# Mutations in a minibinder against a Rhodococcus DUF2087 protein

The target is a DUF2087 domain-containing protein from Rhodococcus.

Target sequence: MAVTITAQPRSPIAWAALLFDSRLPADVKVVGAFLAERADDELVSTPGIAAIQAATELKEWRVIRALHDLQLAGYVVKLASAKPFQTDSHDAYRLEAPSR

Starting binder sequence: GRRMLRDYRKAFRNATRFIRRLYRRFPELADLFGDDLDGLIDEFSAAMAQAEADGADNPADHRRIERIIFRGFKLFIRVAIQAEKREEAEEAAQ

The predicted pose of the binder on its target:
Amino acid sequence: MAVTITAQPRSPIAWAALLFDSRLPADVKVVGAFLAERADDELVSTPGIAAIQAATELKEWRVIRALHDLQLAGYVVKLASAKPFQTDSHDAYRLEAPSR
Amino acid sequence: GRRMLRDYRKAFRNATRFIRRLYRRFPELADLFGDDLDGLIDEFSAAMAQAEADGADNPADHRRIERIIFRGFKLFIRVAIQAEKREEAEEAAQ
């Protein structure tokens, strides 16, 4: 049985290198670049949709879809959802290297 | 360590490659952003050379390189925004 390597990226920059080497569309990579810039020392990014829109000039639905595409491709894992009655609460994502 | 320097080189190369693909699609973007990109490439090369000369383990060297790479990501975002506007304009004209 082959050993599955579950290596986490060493840094947001190492993660971004993997993402940029993928075949994902440019708008997904642009959202990912913003996540990498805002990731903390534990590789967790808590992006607000409005902040992503301001940085990327993408419409809300494209930002939401880009985040979903990153998740489906294995580049992020959703750790926590925004609290519904807290206007400054945002979804939390951990940056991950996709499995093969 | 030296693995991190390989990661930096790969990330920066990939980001500049995507910027240059956007230049090929919309050549006027090279006029708008080319000086910014050339400056970042020069800064990156110098910072990498310094980090290698210092033995690849100096945290100040790593922080300098990381800042340059994130400026590259911001430039990629700016170029991609302008490329998208041109794509939309072409679609509207068809």

All structures and binding outcomes here are computed rather than measured.

## Glu84 to Arg

Binder Glu84, on helix 3, forms a salt bridge with target Arg62. It is changed to Arg, and what follows for predicted binding is a large enhancement.

Arg84 pairs with target Asp27, hydrogen-bonds to the backbone of Thr56 and rests against Leu58. Its long, positively charged side chain probably suits a site offering both an acid and backbone acceptors. This variant becomes the baseline, the design on which further mutations are made.

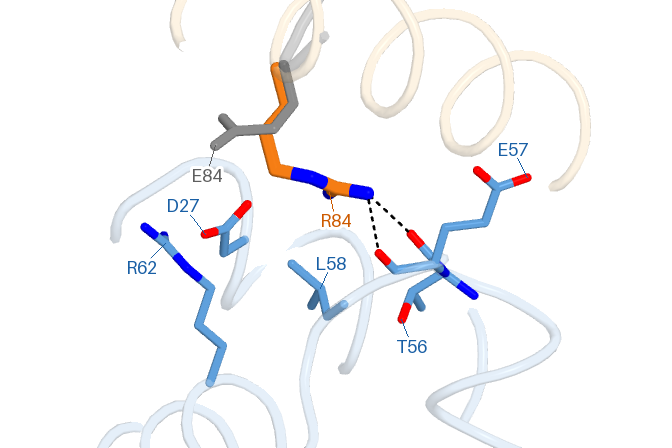
Binder Glu84 (gray) to Arg (orange), with target Asp27, Thr56, Glu57, Leu58 and Arg62 in blue. These views use one predicted model apiece and draw its polar contacts as dashes; the text follows the consensus of the predictions, so the two can differ.

## Ile69 to Met

Binder Ile69, on helix 3, lies against target Ile13. Mutating it to Met appears detrimental to modelled binding.

Met still reaches Ile13, although binder Asn14 loses contact with target Phe20. A branched, less flexible side chain may fit better here, and Ile69 stays.

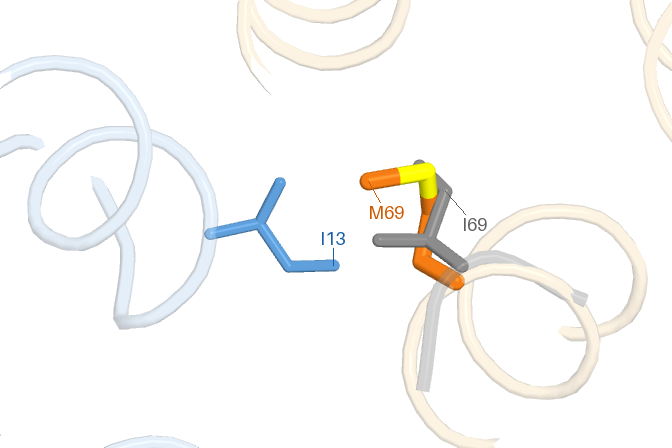
Binder Ile69 to Met, with target Ile13.

## Arg3 to Tyr

Binder Arg3, on helix 1, touches target Arg10, placing like charges together. With Tyr in its place, predicted affinity holds steady.

Tyr only grazes Arg10, and binder Arg84 loses its salt bridge to target Asp27. Removing the apparent repulsion brings no net benefit, so the baseline stands.

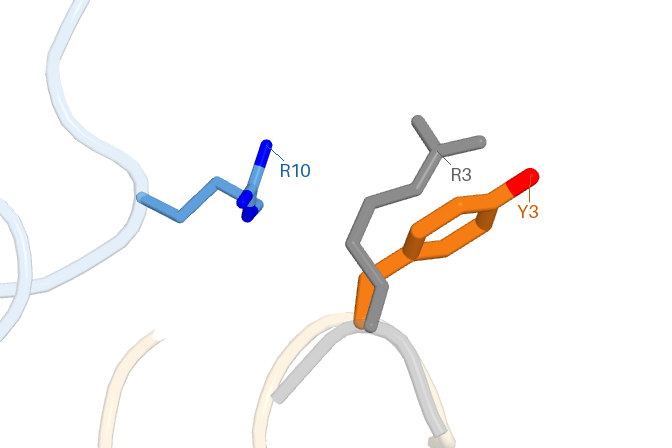
Binder Arg3 to Tyr, with target Arg10.

## Ile77 to Leu

Binder Ile77, on helix 3, contacts target Val30 and Ala33. The Leu variant is predicted to perform worse than the baseline.

Leu keeps Val30 but trades Ala33 for target Thr56. Since Ile and Leu are equal in size, the position of the branch likely matters. Ile77 is retained.

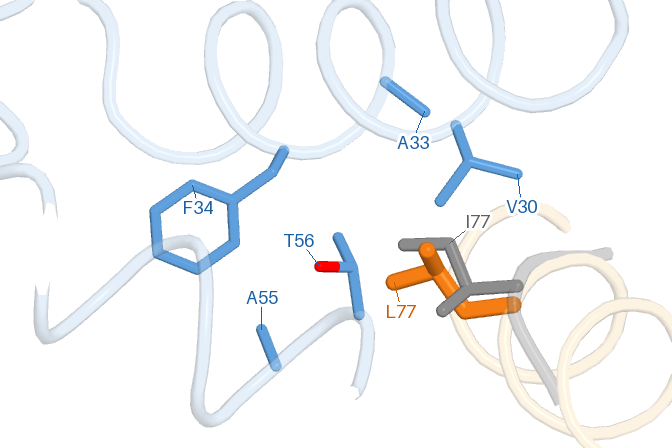
Binder Ile77 to Leu, with target Val30, Ala33 and Thr56.

## Arg3 to Lys and Arg84 to Met

Binder Arg3 sits by target Arg10, while binder Arg84 engages Asp27, Thr56 and Leu58. They become Lys and Met, respectively, and a large impairment of computed binding follows.

Lys3 hardly reaches Arg10. Met84 touches target Asp27 and Leu58 but makes neither the salt bridge nor the backbone hydrogen bond. That loss is the likelier cause, though the mutations are not tested separately. Neither is kept.

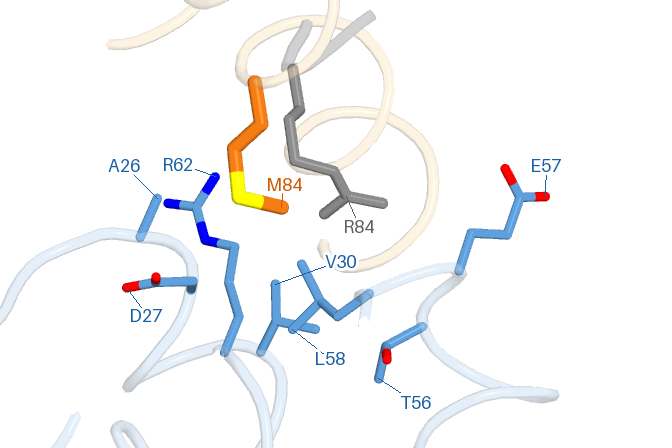
Binder Arg84 to Met, with target Asp27, Thr56 and Leu58.

## Asp7 to Met

Binder Asp7, on helix 1, forms a salt bridge with target Arg10 and touches Ala14. Mutation to Met appears detrimental to predicted binding.

Met lies against target Ile13 and Ala14, without the salt bridge. Binder Tyr8 and Lys10 also lose their respective contacts with target Ile13 and Ala17, so Met may be disturbing its neighbours' packing. Asp7 stays.

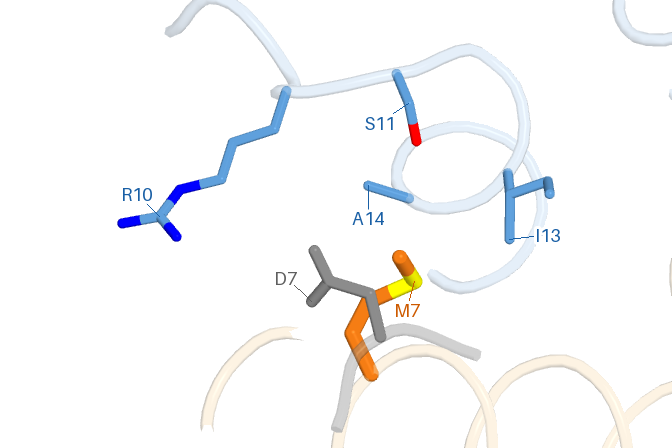
Binder Asp7 to Met, with target Arg10, Ile13 and Ala14.

## Arg84 to Lys

Binder Arg84 links target Asp27, the Thr56 backbone and Leu58. Under mutation to Lys, expected affinity goes down.

Lys keeps only the Leu58 contact, and binder Ile77 parts from target Ala33. Positive charge alone seems insufficient: the reach and spread of hydrogen-bond donors in Arg's guanidinium group probably matter too. Arg84 remains.

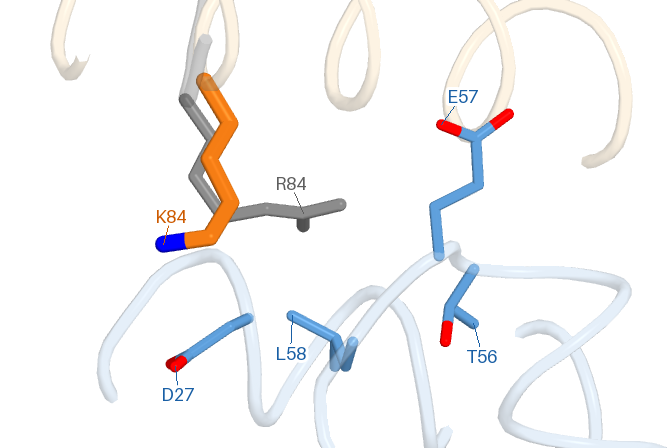
Binder Arg84 to Lys, with target Asp27, Thr56, Glu57 and Leu58.

## Arg3 to Asp

Changing binder Arg3 to Asp reverses the charge beside target Arg10. In the predictions, this variant performs on par with the baseline.

The short Asp makes only marginal contact with Arg10 and forms no salt bridge, which may be why the opposite charge adds nothing. The mutation is not carried forward.

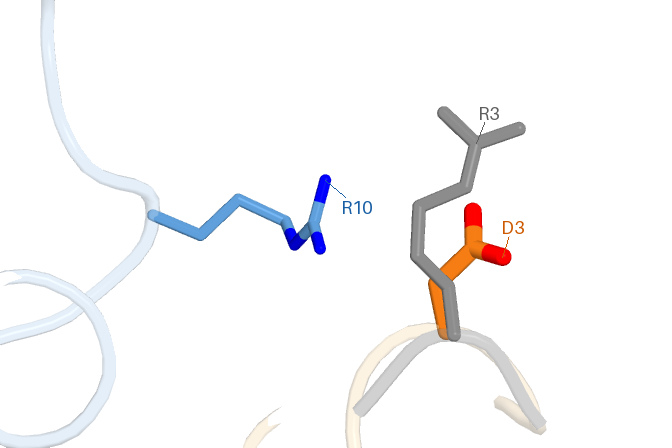
Binder Arg3 to Asp, with target Arg10.

## Asn14 to Arg and Arg84 to Leu

Binder Asn14, on helix 1, hydrogen-bonds to the backbone of target Ala17 and touches Phe20, while binder Arg84 bonds to Asp27 and Thr56. They become Arg and Leu, respectively, and modelled binding is severely impaired.

Arg14 keeps the backbone bond and adds a salt bridge with target Asp21. Leu84 merely rests against target Ala26 and Asp27. The polar contacts lost at position 84 plausibly outweigh any gain, but Arg14's own effect is unknown. Both mutations are dropped.

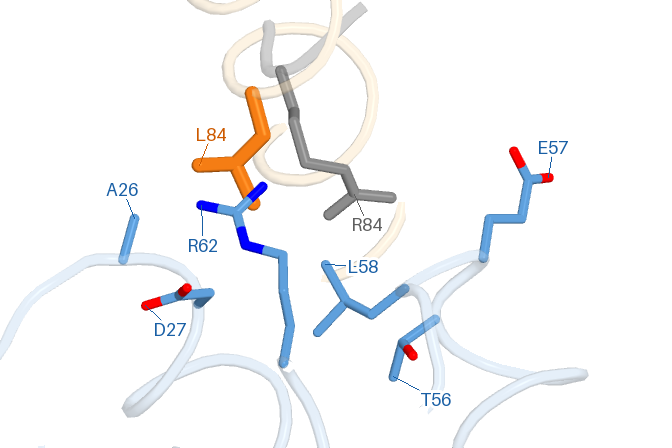
Binder Arg84 to Leu, with target Ala26, Asp27, Thr56 and Leu58.

## Arg3 to Ala and Lys74 to Arg

Binder Arg3 adjoins target Arg10, and binder Lys74, on helix 3, forms a salt bridge with target Glu37. Changing them to Ala and Arg, respectively, appears beneficial to predicted binding.

Both new side chains only brush those partners, while a salt bridge appears between binder Arg17 and target Asp21. That bridge may help, but the local contacts do not explain the gain, and neither mutation can be credited alone. Both enter the baseline.

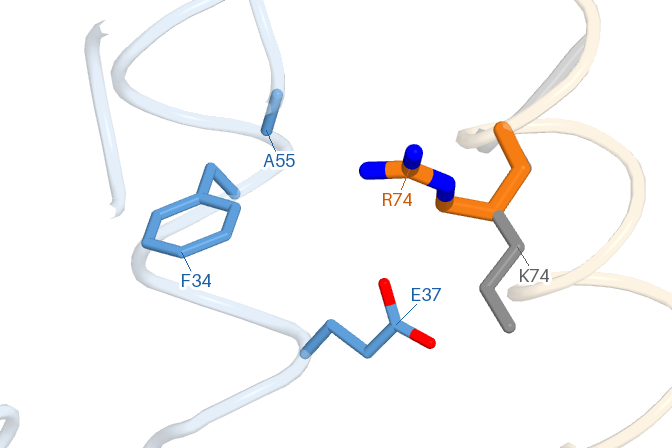
Binder Lys74 to Arg, with target Phe34, Glu37 and Ala55.

## Arg84 to Val

In the new baseline, binder Arg84 still engages target Asp27, Thr56 and Leu58. With Val there, computed affinity goes down sharply.

Val scarcely reaches target Asp27, Leu58 or Arg62. It is nonpolar and probably too short to span this site, so Arg84 is kept.

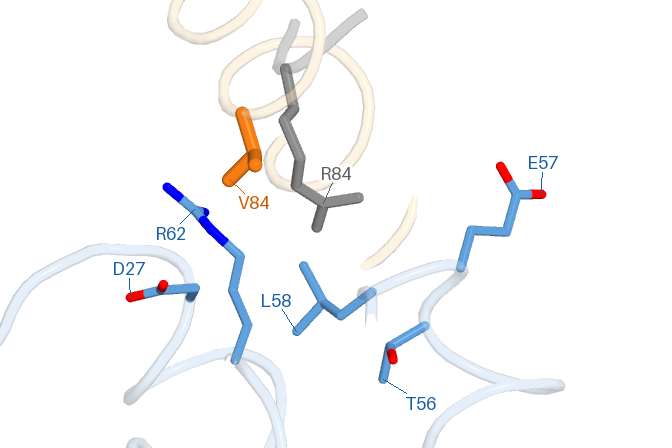
Binder Arg84 to Val, with target Asp27, Thr56, Leu58 and Arg62.

## Phe18 to Asn

Binder Phe18, on helix 1, leans on target Ala26 and Lys29. The Asn variant is predicted to perform better than the baseline.

Asn hydrogen-bonds to target Lys29 and the backbone of Phe20, and also nestles against Phe20. Binder Phe76 picks up contact with target Ala26. The small amide likely satisfies polar groups that the aromatic ring cannot hydrogen-bond to. Asn18 joins the baseline.

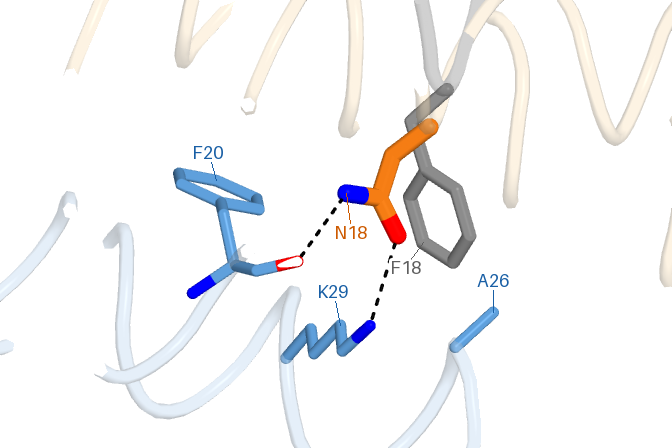
Binder Phe18 to Asn, with target Phe20, Ala26 and Lys29.

## Glu66 to Trp

Binder Glu66, on helix 3, touches target Ile13. It is changed to Trp, with no net effect on predicted binding.

Trp covers target Pro12 as well as Ile13, while binder Asn18 loses its packing against target Phe20. These changes may offset each other, and Glu66 stays.

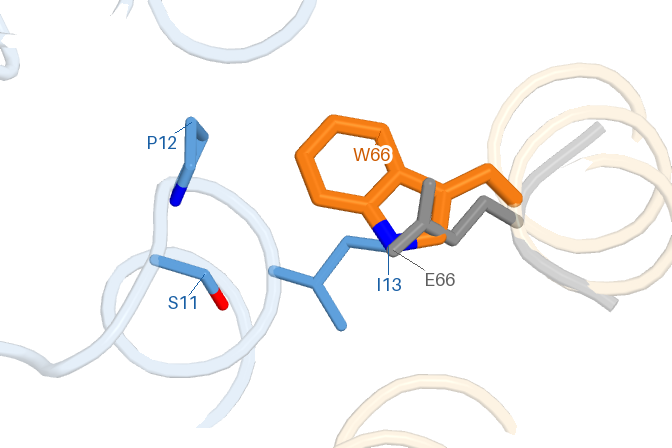
Binder Glu66 to Trp, with target Ser11, Pro12 and Ile13.

## Ala3 to Asp

Binder Ala3 has only glancing contact with target Arg10. Mutation to Asp appears inconsequential for modelled binding.

Asp engages Arg10 just as little, again suggesting a tolerant position at the edge of the interface. The baseline keeps Ala3.

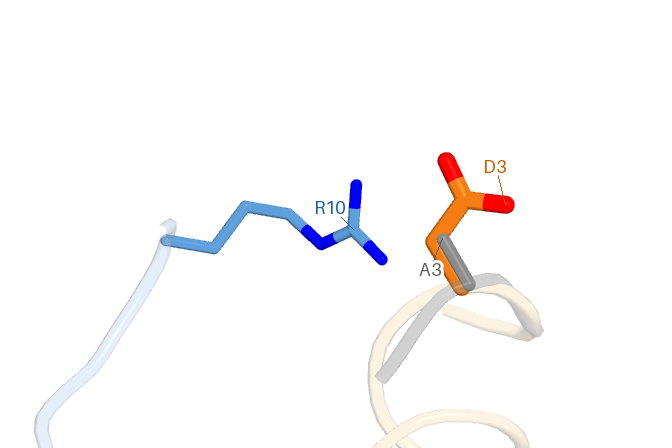
Binder Ala3 to Asp, with target Arg10.

## Asp7 to Glu

Binder Asp7 pairs with target Arg10 and contacts Ala14. When it is lengthened to Glu, expected affinity holds steady.

Glu loses the salt bridge and only skims Ala14, so the bridge seems dispensable. Unlike Met, Glu preserves the contacts of binder Tyr8 and Lys10, which may explain why it is tolerated. The baseline is unchanged.

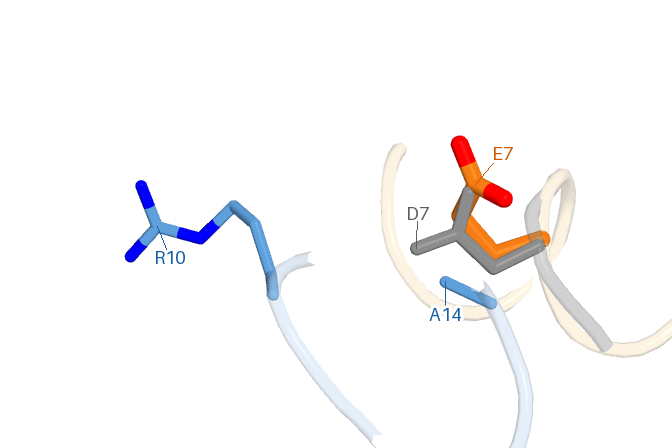
Binder Asp7 to Glu, with target Arg10 and Ala14.

## Asp7 to His and Phe70 to Leu

Binder Asp7 meets target Arg10 and Ala14, while binder Phe70, on helix 3, spans target Ile13, Ala36 and Glu37. The variant with His7 and Leu70 is predicted to perform far worse than the baseline.

His hardly contacts Arg10, and Leu retains only Glu37. Binder Tyr8, Lys10 and Asn14 also lose packing contacts. A poorer fit along both helices is the likely cause, though each mutation's share is unknown. Neither is adopted.

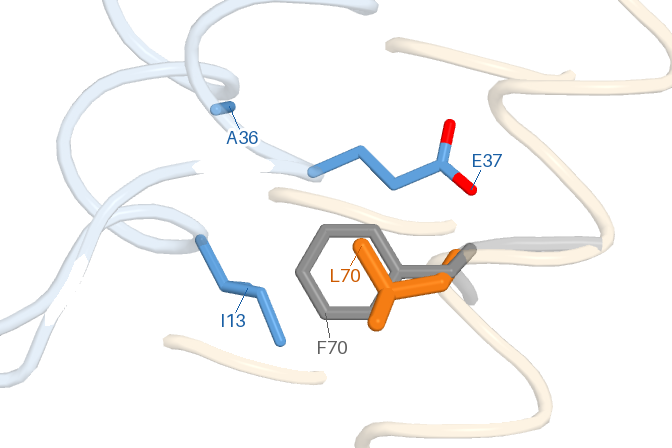
Binder Phe70 to Leu, with target Ile13, Ala36 and Glu37.

## The resulting design

The best design overall carries Arg3 to Ala, Phe18 to Asn, Lys74 to Arg and Glu84 to Arg. Its interface is modelled with confidence, and it is predicted to bind far better than the start.

Final binder sequence: GRAMLRDYRKAFRNATRNIRRLYRRFPELADLFGDDLDGLIDEFSAAMAQAEADGADNPADHRRIERIIFRGFRLFIRVAIQARKREEAEEAAQ

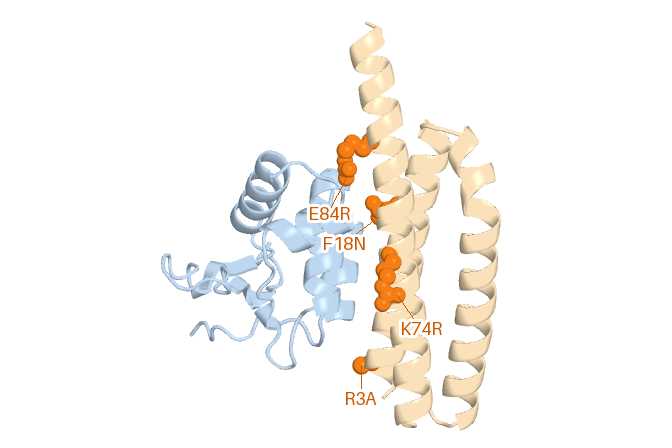
The whole final complex, with the target pale blue, the binder pale orange and side chains that differ from the start as orange spheres.

## What this target wants from a binder

The predictions most clearly favor Arg at binder position 84, which in the final model reaches target Asp27, Leu58 and the backbone of Thr56 and Glu57. They also favor Asn over Phe at position 18, facing target Lys29 and the Phe20 backbone.

Along helix 3, they favor closely fitted hydrophobic side chains: Ile69 against target Ile13, and Ile77 against target Val30 and Ala33. Binder Phe70, Phe73 and Phe76 fill out this surface, although Phe70 is mutated only in a pair and the others are untested.

Binder Ala3 and Arg74 are favored together, and the final model shows Arg74 in a salt bridge with target Glu37. Position 3 otherwise tolerates varied side chains, position 66 accepts Glu or Trp, and position 7 accepts either acid.

The predictions argue against Met at binder positions 7 or 69, Leu at 77, and His7 combined with Leu70. Above all, they disfavor replacing Arg84, whether with an acid, a hydrophobic residue or even Lys.